Nanobody mutations against the flagellar protein FliJ

The target was flagellar FliJ from Motilimonas: MADKALHLVLDQHKKHEQTASIEFAQAQQQLAEFRKQFANLQNYRNQYLQQMHDKGASGLYADSFGHYQKFVAKLEAAMVQQQQALPQVMHQVDVKKRNWIAMQNKRKAVESLIEKREQAAQIKANKQEQKMLDEFANFQFYKKQQDSY

The starting nanobody, numbered sequentially rather than by an antibody scheme, was: QVQLVESVGGLVQPGDSLRLSCAASGPTFSRYNMAWFRQVPGKEREFVSHILTVGVADYADSVEGRFTISRDSAKRTVYLQMNTLAPEDTAAYYCAAVHANRLFGYGPEDYDSWGQGTLVTVSS

Computed backbone of the complex, before any changes:
Amino acid sequence: MADKALHLVLDQHKKHEQTASIEFAQAQQQLAEFRKQFANLQNYRNQYLQQMHDKGASGLYADSFGHYQKFVAKLEAAMVQQQQALPQVMHQVDVKKRNWIAMQNKRKAVESLIEKREQAAQIKANKQEQKMLDEFANFQFYKKQQDSY
Amino acid sequence: QVQLVESVGGLVQPGDSLRLSCAASGPTFSRYNMAWFRQVPGKEREFVSHILTVGVADYADSVEGRFTISRDSAKRTVYLQMNTLAPEDTAAYYCAAVHANRLFGYGPEDYDSWGQGTLVTVSS
């Protein structure tokens, strides 16, 4: 027989676990977006470098090369900024994962406690039922002896 | 294809500021590189600025330091903040877009979608 208070605690821990799960998924998505942004920056840098090469082959003047080089530098600076921020994003994934596992363990502990209390209550109920059956059988035996005499 | 609608331009005095906006409609604004061009009658459309999907921007030499391009994915809008306007900035301004899977560039031929244009006049 499970305590109503324990089931309320279980429900609370289930909600905390679900919240932690959502936060972990959000952190994973943020990391995925960071990696995608870095790949996009690399792709844009490569496209600009290819345009510089193509325009050089067709007679692009030095002033035009300077402009392309300046913008490539802006892209490279953005890539550096992304790389510098990456460790913090990865750290947040780890923090959220550990919190999710902690909340999961708390929920499992409460479930285990409820299960143990239900097993104990069932064992007690079975023993009490057997005791009553034994007492009923003794009463029936005594009644038969009285009737025979 | 994305559909583009520019804000109303204006008549301003030299030294004034003006902010243009360009609302984009379509399913994937975040996948488009956005640009502003301008055109003086009798001349070809001239590159003003572009902003990549990753937020990095570039500017024509004639406007760098005075103009700022930005984008707001939530509002599906690109902006051009024009400061320290001069009579030579008088033109029809056009918003342009190209999907990020294509090569982008500084010419009108590098962009697939265009707004109707909006007139900016800087009086003397």
């Amino acid at each position: 027989m499970a305590d109503k208070a324990l089931h309320l605690v279980l429900d609370q821990h289930k909600k905390h676990e679900q919240t932690a799960s959502i936060e972990f998924a959000q952190a994973q998505q943020q990391l995925a977006e960071f990696r995608k942004q870095f790949a996009n920056l690399q792709n844009y840098r490569n496209q600009y470098l290819q345009q510089m090469h193509d325009k050089g082959a067709s007679g692009l003047y030095a002033d035009s090369f300077g402009h392309y080089q300046k913008f490539v530098a802006k892209l490279e600076a953005a890539m550096v900024q992304q790389q510098q921020a990456l460790p913090q994003v990865m750290h947040q994934v780890d923090v959220k994962k550990r919190n999710w596992i902690a909340m999961q363990n708390k929920r499992k502990a409460v479930e285990s406690l409820i299960e143990k209390r239900e097993q104990a209550a069932q064992i007690k109920a079975n023993k009490q039922e057997q005791k009553m059956l034994d007492e009923f059988a003794n009463f029936q035996f005594y009644k038969k002896q009285q009737d025979s005499y | 294809q994305v559909q583009l609608v520019e804000s109303v331009g204006g008549l301003v005095q030299p030294g004034d500021s003006l902010r243009l906006s360009c609302a984009a409609s379509g399913p994937t604004f975040s996948r488009y590189n956005m640009a502003w061009f301008r055109q003086v009658p009798g001349k070809e459309r001239e590159f003003v600025s572009h902003i990549l999907t990753v937020g990095v921007a570039d500017y024509a030499d004639s406007v760098e330091g005075r103009f700022t391009i930005s984008r707001d994915s939530a509002k599906r809008t690109v902006y051009l903040q024009m400061n320290t306007l001069a009579p030579e900035d008088t033109a029809a301004y056009y918003c342009a877009a190209v999907h990020a899977n294509r090569l982008f560039g500084y010419g009108p031929e590098d962009y697939d979608s265009w707004g109707q244009g909006t007139l900016v006049t800087v009086s003397s």

All structures and effects on binding described here were computed, and none was measured.

The first mutant, H50Y in the nanobody's CDR2, was predicted to bind more weakly than the starting sequence, which remained the working design, the best so far. H50 had hydrogen-bonded to target Y48. The mutant could not be placed reliably on the target, so it is only an inference that the longer tyrosine fitted this spot poorly.

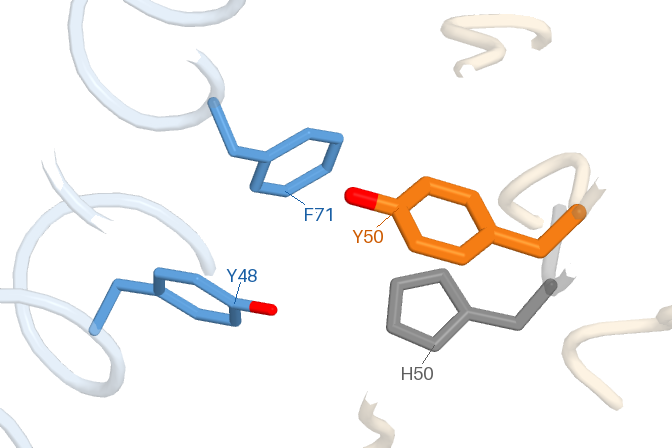
H50Y is shown with target Y48 and F71, with the old side chain in gray, the new one in orange and target residues in blue. The close-ups each come from a single predicted structure, whose polar contacts are dashed; the discussion ignores those that don't recur across predictions.

A100L+F104L, both in CDR3, left the modelled interaction about the same and was not kept. Position 100 only grazed the target with either side chain. Leucine at 104 gave up phenylalanine's packing on target Y44 but retained the contact with Y48 and the backbone hydrogen bond to Q51, suggesting that an aromatic ring was dispensable there.

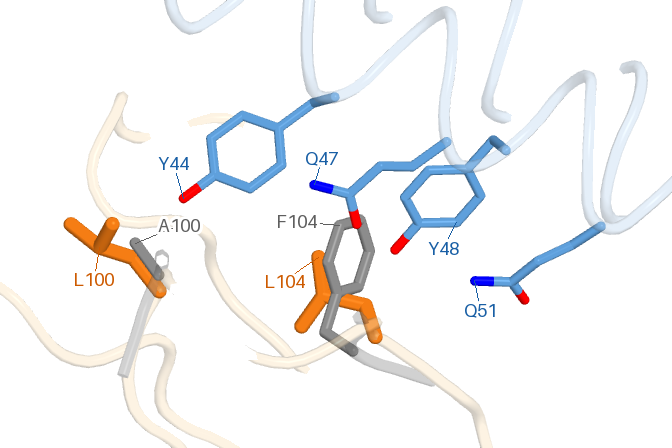
A100L+F104L is shown with target Y44, Q47, Y48 and Q51.

N33V+G105T underperformed in silico and was dropped. In CDR1, N33 had both packed against and hydrogen-bonded to target Y44, while G105 in CDR3 had only brushed target Q51. Valine cannot form that side-chain bond, and threonine restricts a backbone more than glycine does. Either could have mattered, and no dependable pose emerged to distinguish them.

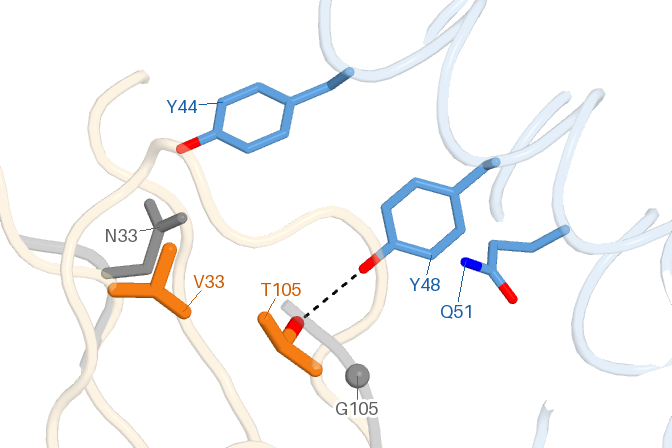
N33V+G105T is shown with target Y44, Y48 and Q51.

With D58S+Y106D, the modelled interaction got much weaker, and the working design stood. D58 in CDR2 had hydrogen-bonded to target H67 and rested on F71. Y106 in CDR3 had lain against target Y48, H67 and Y68, with a hydrogen bond to Y48. The mutant's placement was uncertain, but a short, charged aspartate seemed a poor substitute on so aromatic a surface.

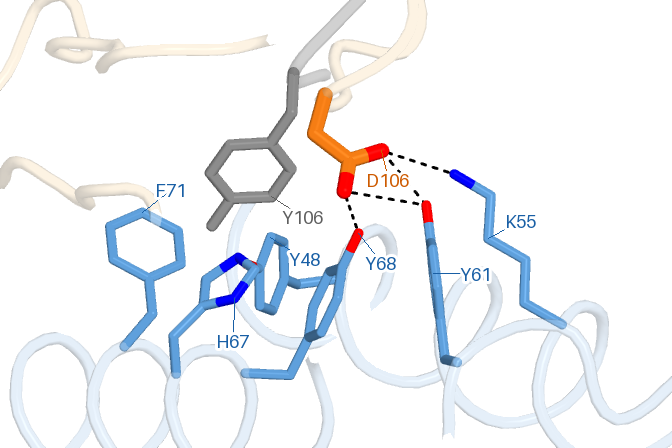
Y106D is shown with target Y48, H67, Y68, F71 and nearby residues.

Y106S alone was disfavored by the calculation and was set aside. Serine kept a hydroxyl but lacked the ring and reach that had brought tyrosine against target Y48, H67 and Y68. Although the model found no convincing arrangement, this single change suggested that position 106 needed a sizeable side chain.

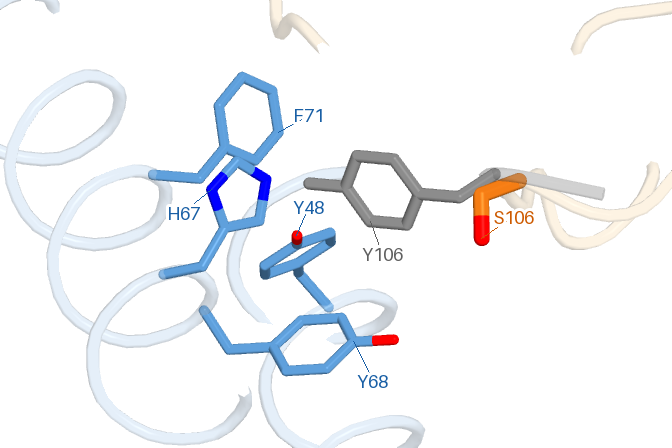
Y106S is shown with target Y48, H67, Y68 and F71.

L52V+F104Y was predicted to destabilize the complex and was not adopted. L52 in CDR2 had bridged target Y44 and F71, and F104 had lain on target Y44 and Y48. The shorter valine may have fallen short of the rings, or the added hydroxyl at 104 may have lacked room; the geometry was too uncertain to say.

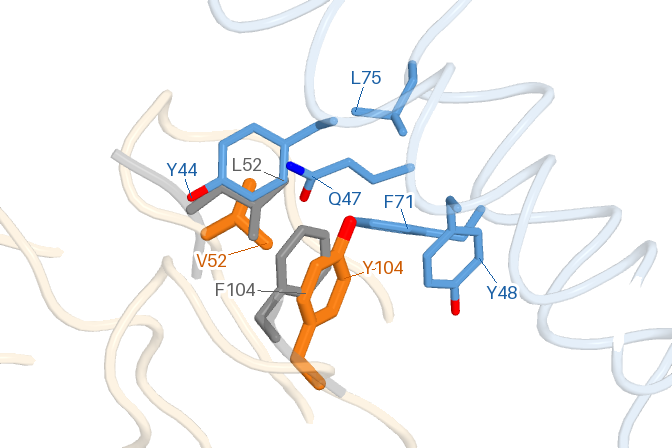
L52V+F104Y is shown with target Y44, Q47, Y48, F71 and L75.

The calculation strongly disfavored V54W+Y106E, which was discarded. V54 in CDR2 had nestled among target Q37, N40, L41 and Y44, where tryptophan was plausibly too large. Glutamate at 106, like aspartate before it, replaced a well-packed ring with a negative charge. With no trustworthy pose, the loss could not be divided between them.

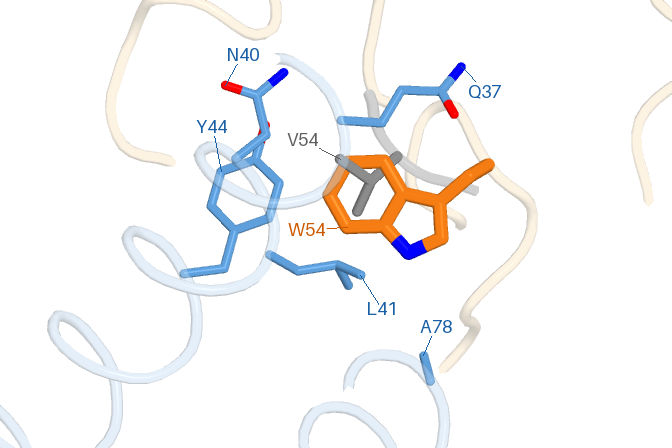
V54W is shown with target Q37, N40, L41, Y44 and A78.

Y59D+Y106R made no appreciable difference in silico, so the working design was unchanged. Position 59 in CDR2 stayed at the edge of the interface. Arginine at 106 packed on target H67 but lost tyrosine's contacts with Y48 and Y68. Elsewhere, binder F104 gained packing on target F71, and framework residue E64 lost its salt bridge to target K74. Arginine's long chain and flat tip may have partly stood in for a ring, with the shift at F104 making up some of the rest.

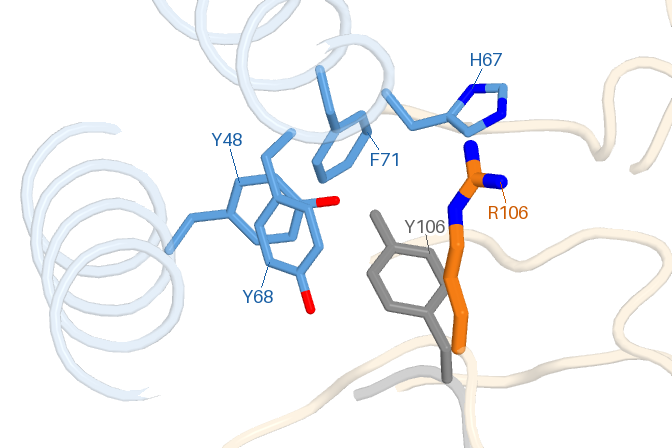
Y106R is shown with target Y48, H67, Y68 and F71.

T53D+V56Y, both in CDR2, was predicted to bind far more weakly and was rejected. T53 had hydrogen-bonded to target Y44, and V56 had sat against target F71 and L75, a hydrophobic patch suited to a small aliphatic group. The model could not settle on a binding mode, leaving charge at 53 and crowding at 56 as possible causes.

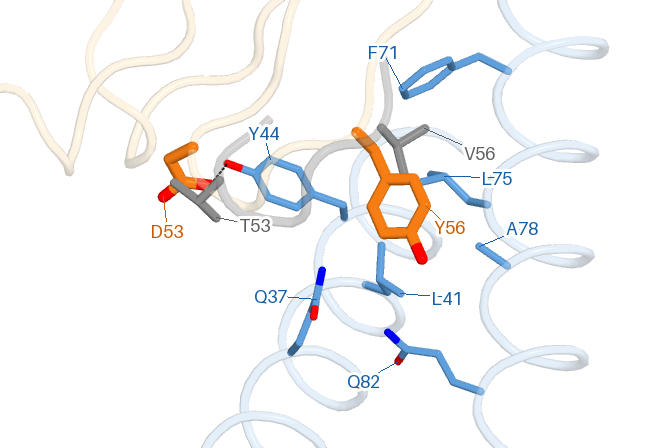
T53D+V56Y is shown with target Y44, F71, L75 and surrounding residues.

S30D+Y106W strengthened the modelled interaction and became the working design. Position 30 in CDR1 made no consistent target contact before or after. Tryptophan at 106 kept the packing on target Y48, H67 and Y68 and extended it to F71. The hydrogen bonds from binder Y106 and H50 to target Y48 disappeared, as did that from the binder's F104 backbone to target Q51. Broader aromatic contact may have outweighed those losses, though this pair alone could not establish which mutation helped.

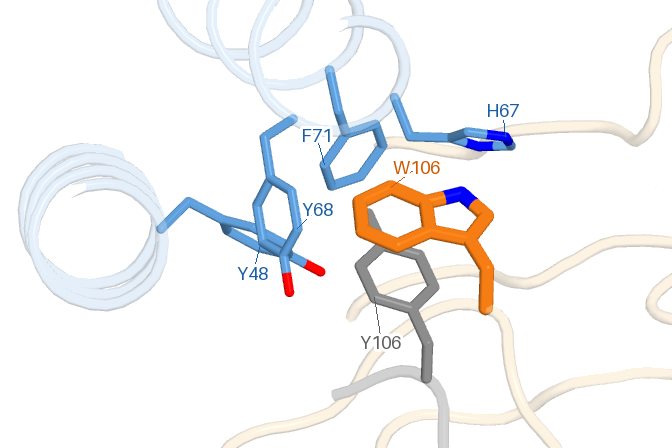
Y106W is shown with target Y48, H67, Y68 and F71.

For T53N, predicted binding was essentially unchanged, and threonine was retained. Asparagine preserved the hydrogen bond to target Y44, although binder N33 stopped packing on that ring. Position 53 appeared to accept another small, neutral polar residue able to make the bond.

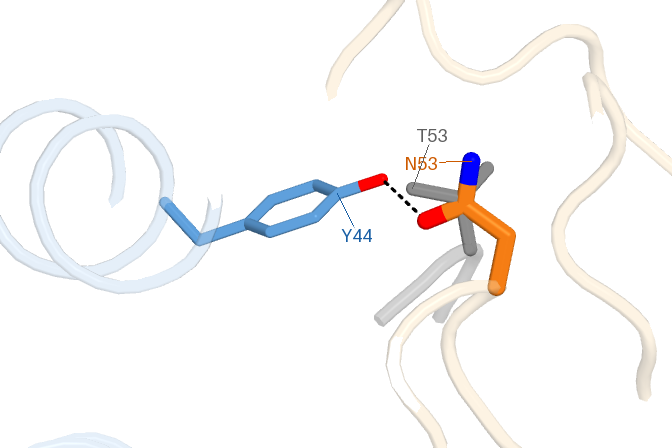
T53N is shown with target Y44.

N33I weakened the modelled interaction and was not carried forward. Asparagine had both hydrogen-bonded to and packed against target Y44, whereas isoleucine scarcely reached it. Together with the earlier mutant containing N33V, this suggested that a branched hydrophobic group could not replace the amide, even beside an aromatic partner.

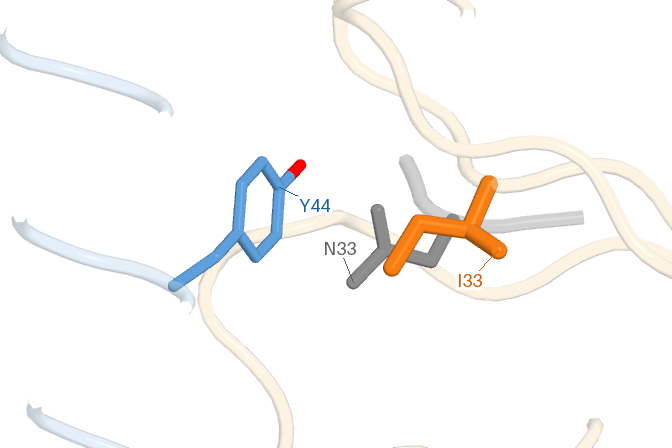
N33I is shown with target Y44.

T53G+D58V underperformed by a wide margin in silico and was abandoned. Glycine removed the side chain that had bonded to target Y44. In the working design, D58 packed on target F71 and formed a salt bridge with K74, a pairing valine cannot make. Both losses were plausible contributors, but the mutant yielded no reliable structure in which to check them.

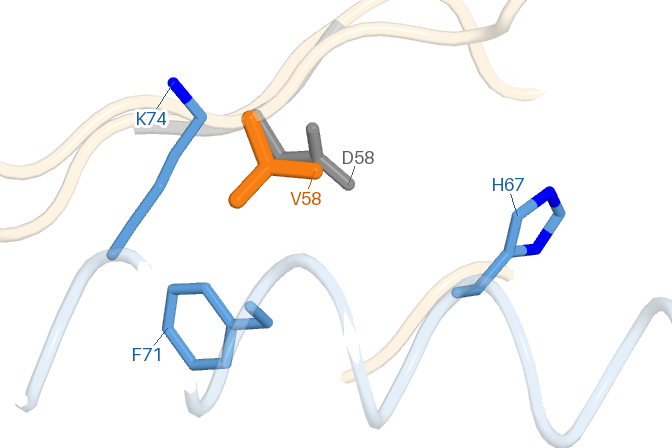
D58V is shown with target H67, F71 and K74.

N33D+V56R was predicted to destabilize the complex greatly, leaving the working design in place. Aspartate put a charge where the neutral N33 had met target Y44. Arginine put a long, positive side chain where V56 had touched target F71 and L75, close to target K74. The pose was unresolved, so crowding and charge repulsion remained conjectures.

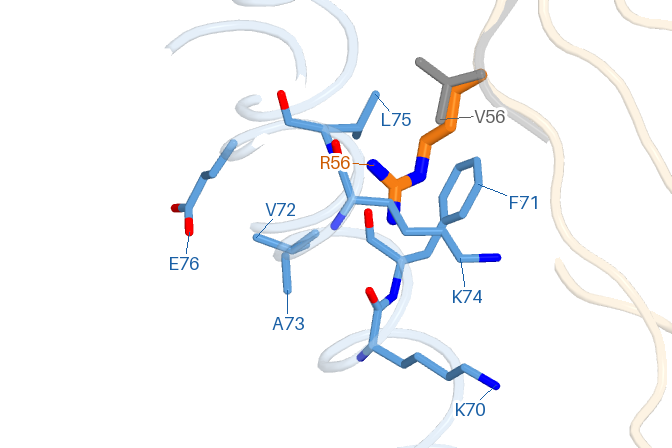
V56R is shown with the mutant laid onto the working design's pose, near target K70, F71, K74 and L75.

The modelled interaction also became much weaker with V56Y+A57Y, which was not kept. Beside V56 and its contacts with target F71 and L75, A57 in CDR2 had made a backbone hydrogen bond to target K74. Adjacent tyrosines may have forced this strand away from the helix, though the model offered no firm placement. Every enlargement of V56 had fared badly, but always alongside another mutation.

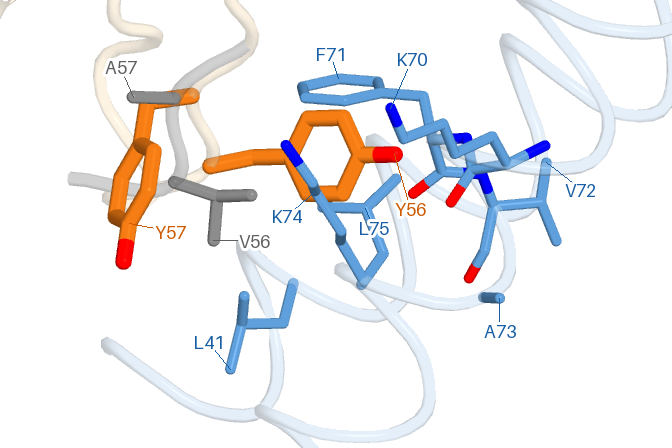
V56Y+A57Y is shown with the mutant laid onto the working design's pose, near target L41, F71, K74 and L75.

The reversion W106Y was predicted to bind more weakly, so tryptophan stayed. Tyrosine still packed on target Y48 and Y68 but lacked tryptophan's contacts with H67 and F71. Because D30 remained in the binder, this mutant isolated position 106 and supported crediting the earlier gain to the larger ring system.

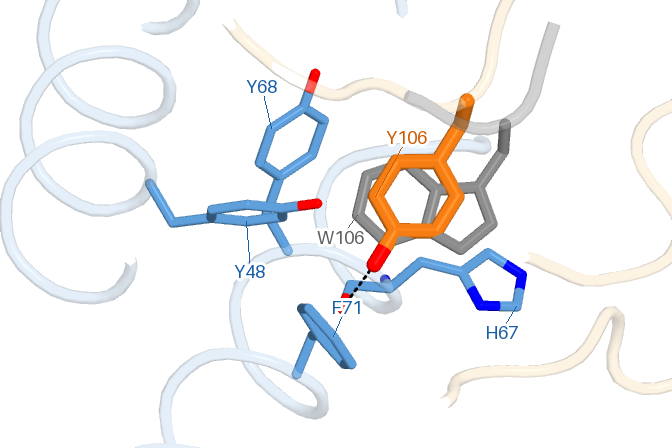
W106Y is shown with target Y48, H67, Y68 and F71.

F104A was predicted to bind far more tightly and became the working design. Phenylalanine had been packing on target Y48 and F71. Alanine gave up that packing but formed a backbone hydrogen bond to target Y48, while neighboring binder L103 gained contact with target Y44. With W106 also reaching target F71, the ring at 104 may have been more obstacle than anchor, and removing it probably let CDR3 settle better against the helix.

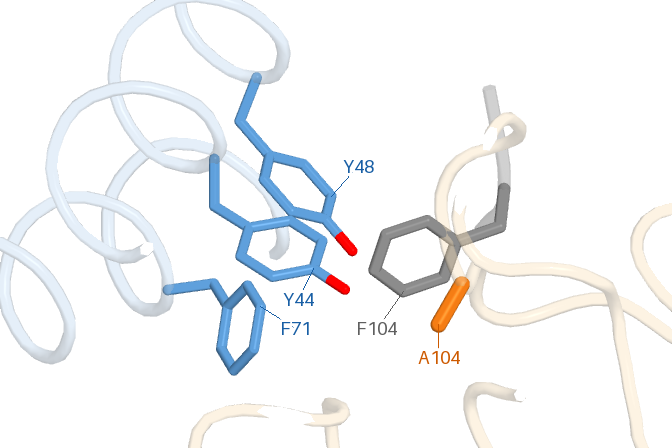
F104A is shown with target Y44, Y48 and F71.

V54Q was disfavored by the calculation, and valine was kept. Glutamine still packed on target N40, L41 and Y44 but lost both the packing and the backbone hydrogen bond to Q37. Binder V56 also lost contact with target K74. The longer, polar side chain apparently disturbed the seating of CDR2, consistent with the poor showing of the mutant containing V54W.

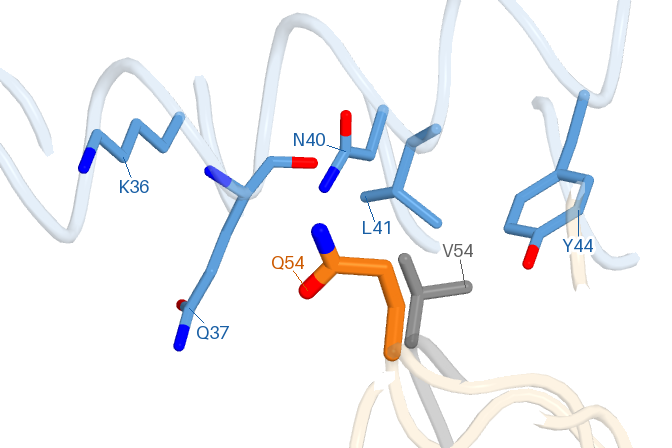
V54Q is shown with target K36, Q37, N40, L41 and Y44.

The best design overall carried S30D+F104A+Y106W. It greatly outperformed the starting nanobody in silico, although its modelled interface was only moderately certain. Its sequence was: QVQLVESVGGLVQPGDSLRLSCAASGPTFDRYNMAWFRQVPGKEREFVSHILTVGVADYADSVEGRFTISRDSAKRTVYLQMNTLAPEDTAAYYCAAVHANRLAGWGPEDYDSWGQGTLVTVSS

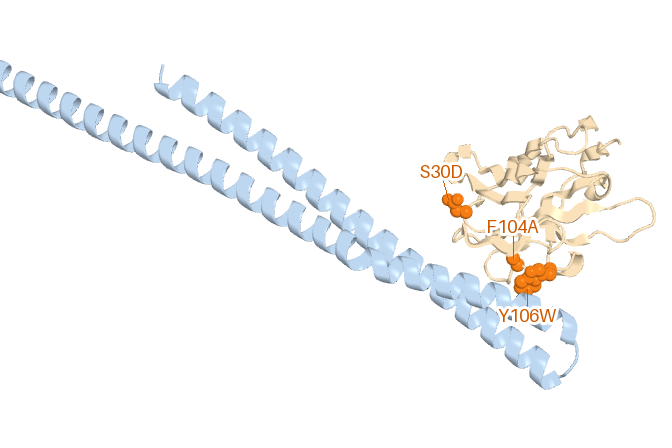
The final complex is shown with the target in pale blue, the binder in pale orange and the side chains that differ from the start as orange spheres.

Taken together, the predictions favored a binder that covered the helical surface formed by target Y44, Y48, H67, Y68 and F71. In CDR3, they favored a large aromatic at 106, with tryptophan the best tried, and a small residue at 104, whose backbone bonded to target Y48. Binder L103 lay along target Y44, Q47, Y48 and Q51, and binder H50 and L52 added packing on target F71. D30 was carried along without evidence of a contribution of its own.

In CDR1 and CDR2, the calculations favored neutral hydrogen-bonding side chains facing target Y44: asparagine at 33, and threonine or asparagine at 53. Compact valines suited binder position 54, against target Q37, N40, L41 and Y44, and position 56, against target F71, K74 and L75. The binder's acidic D58, D61 and E64 met the positive patch of target K70 and K74, although only D58 was mutated, and never alone.

The clearest changes to avoid, each tested singly, were tyrosine at binder position 50, isoleucine at 33, glutamine at 54 and serine at 106. Paired mutants also argued, less directly, against bulk at 54, 56 and 57, negative charge at 33, 53 and 106, and removal of the acid at 58.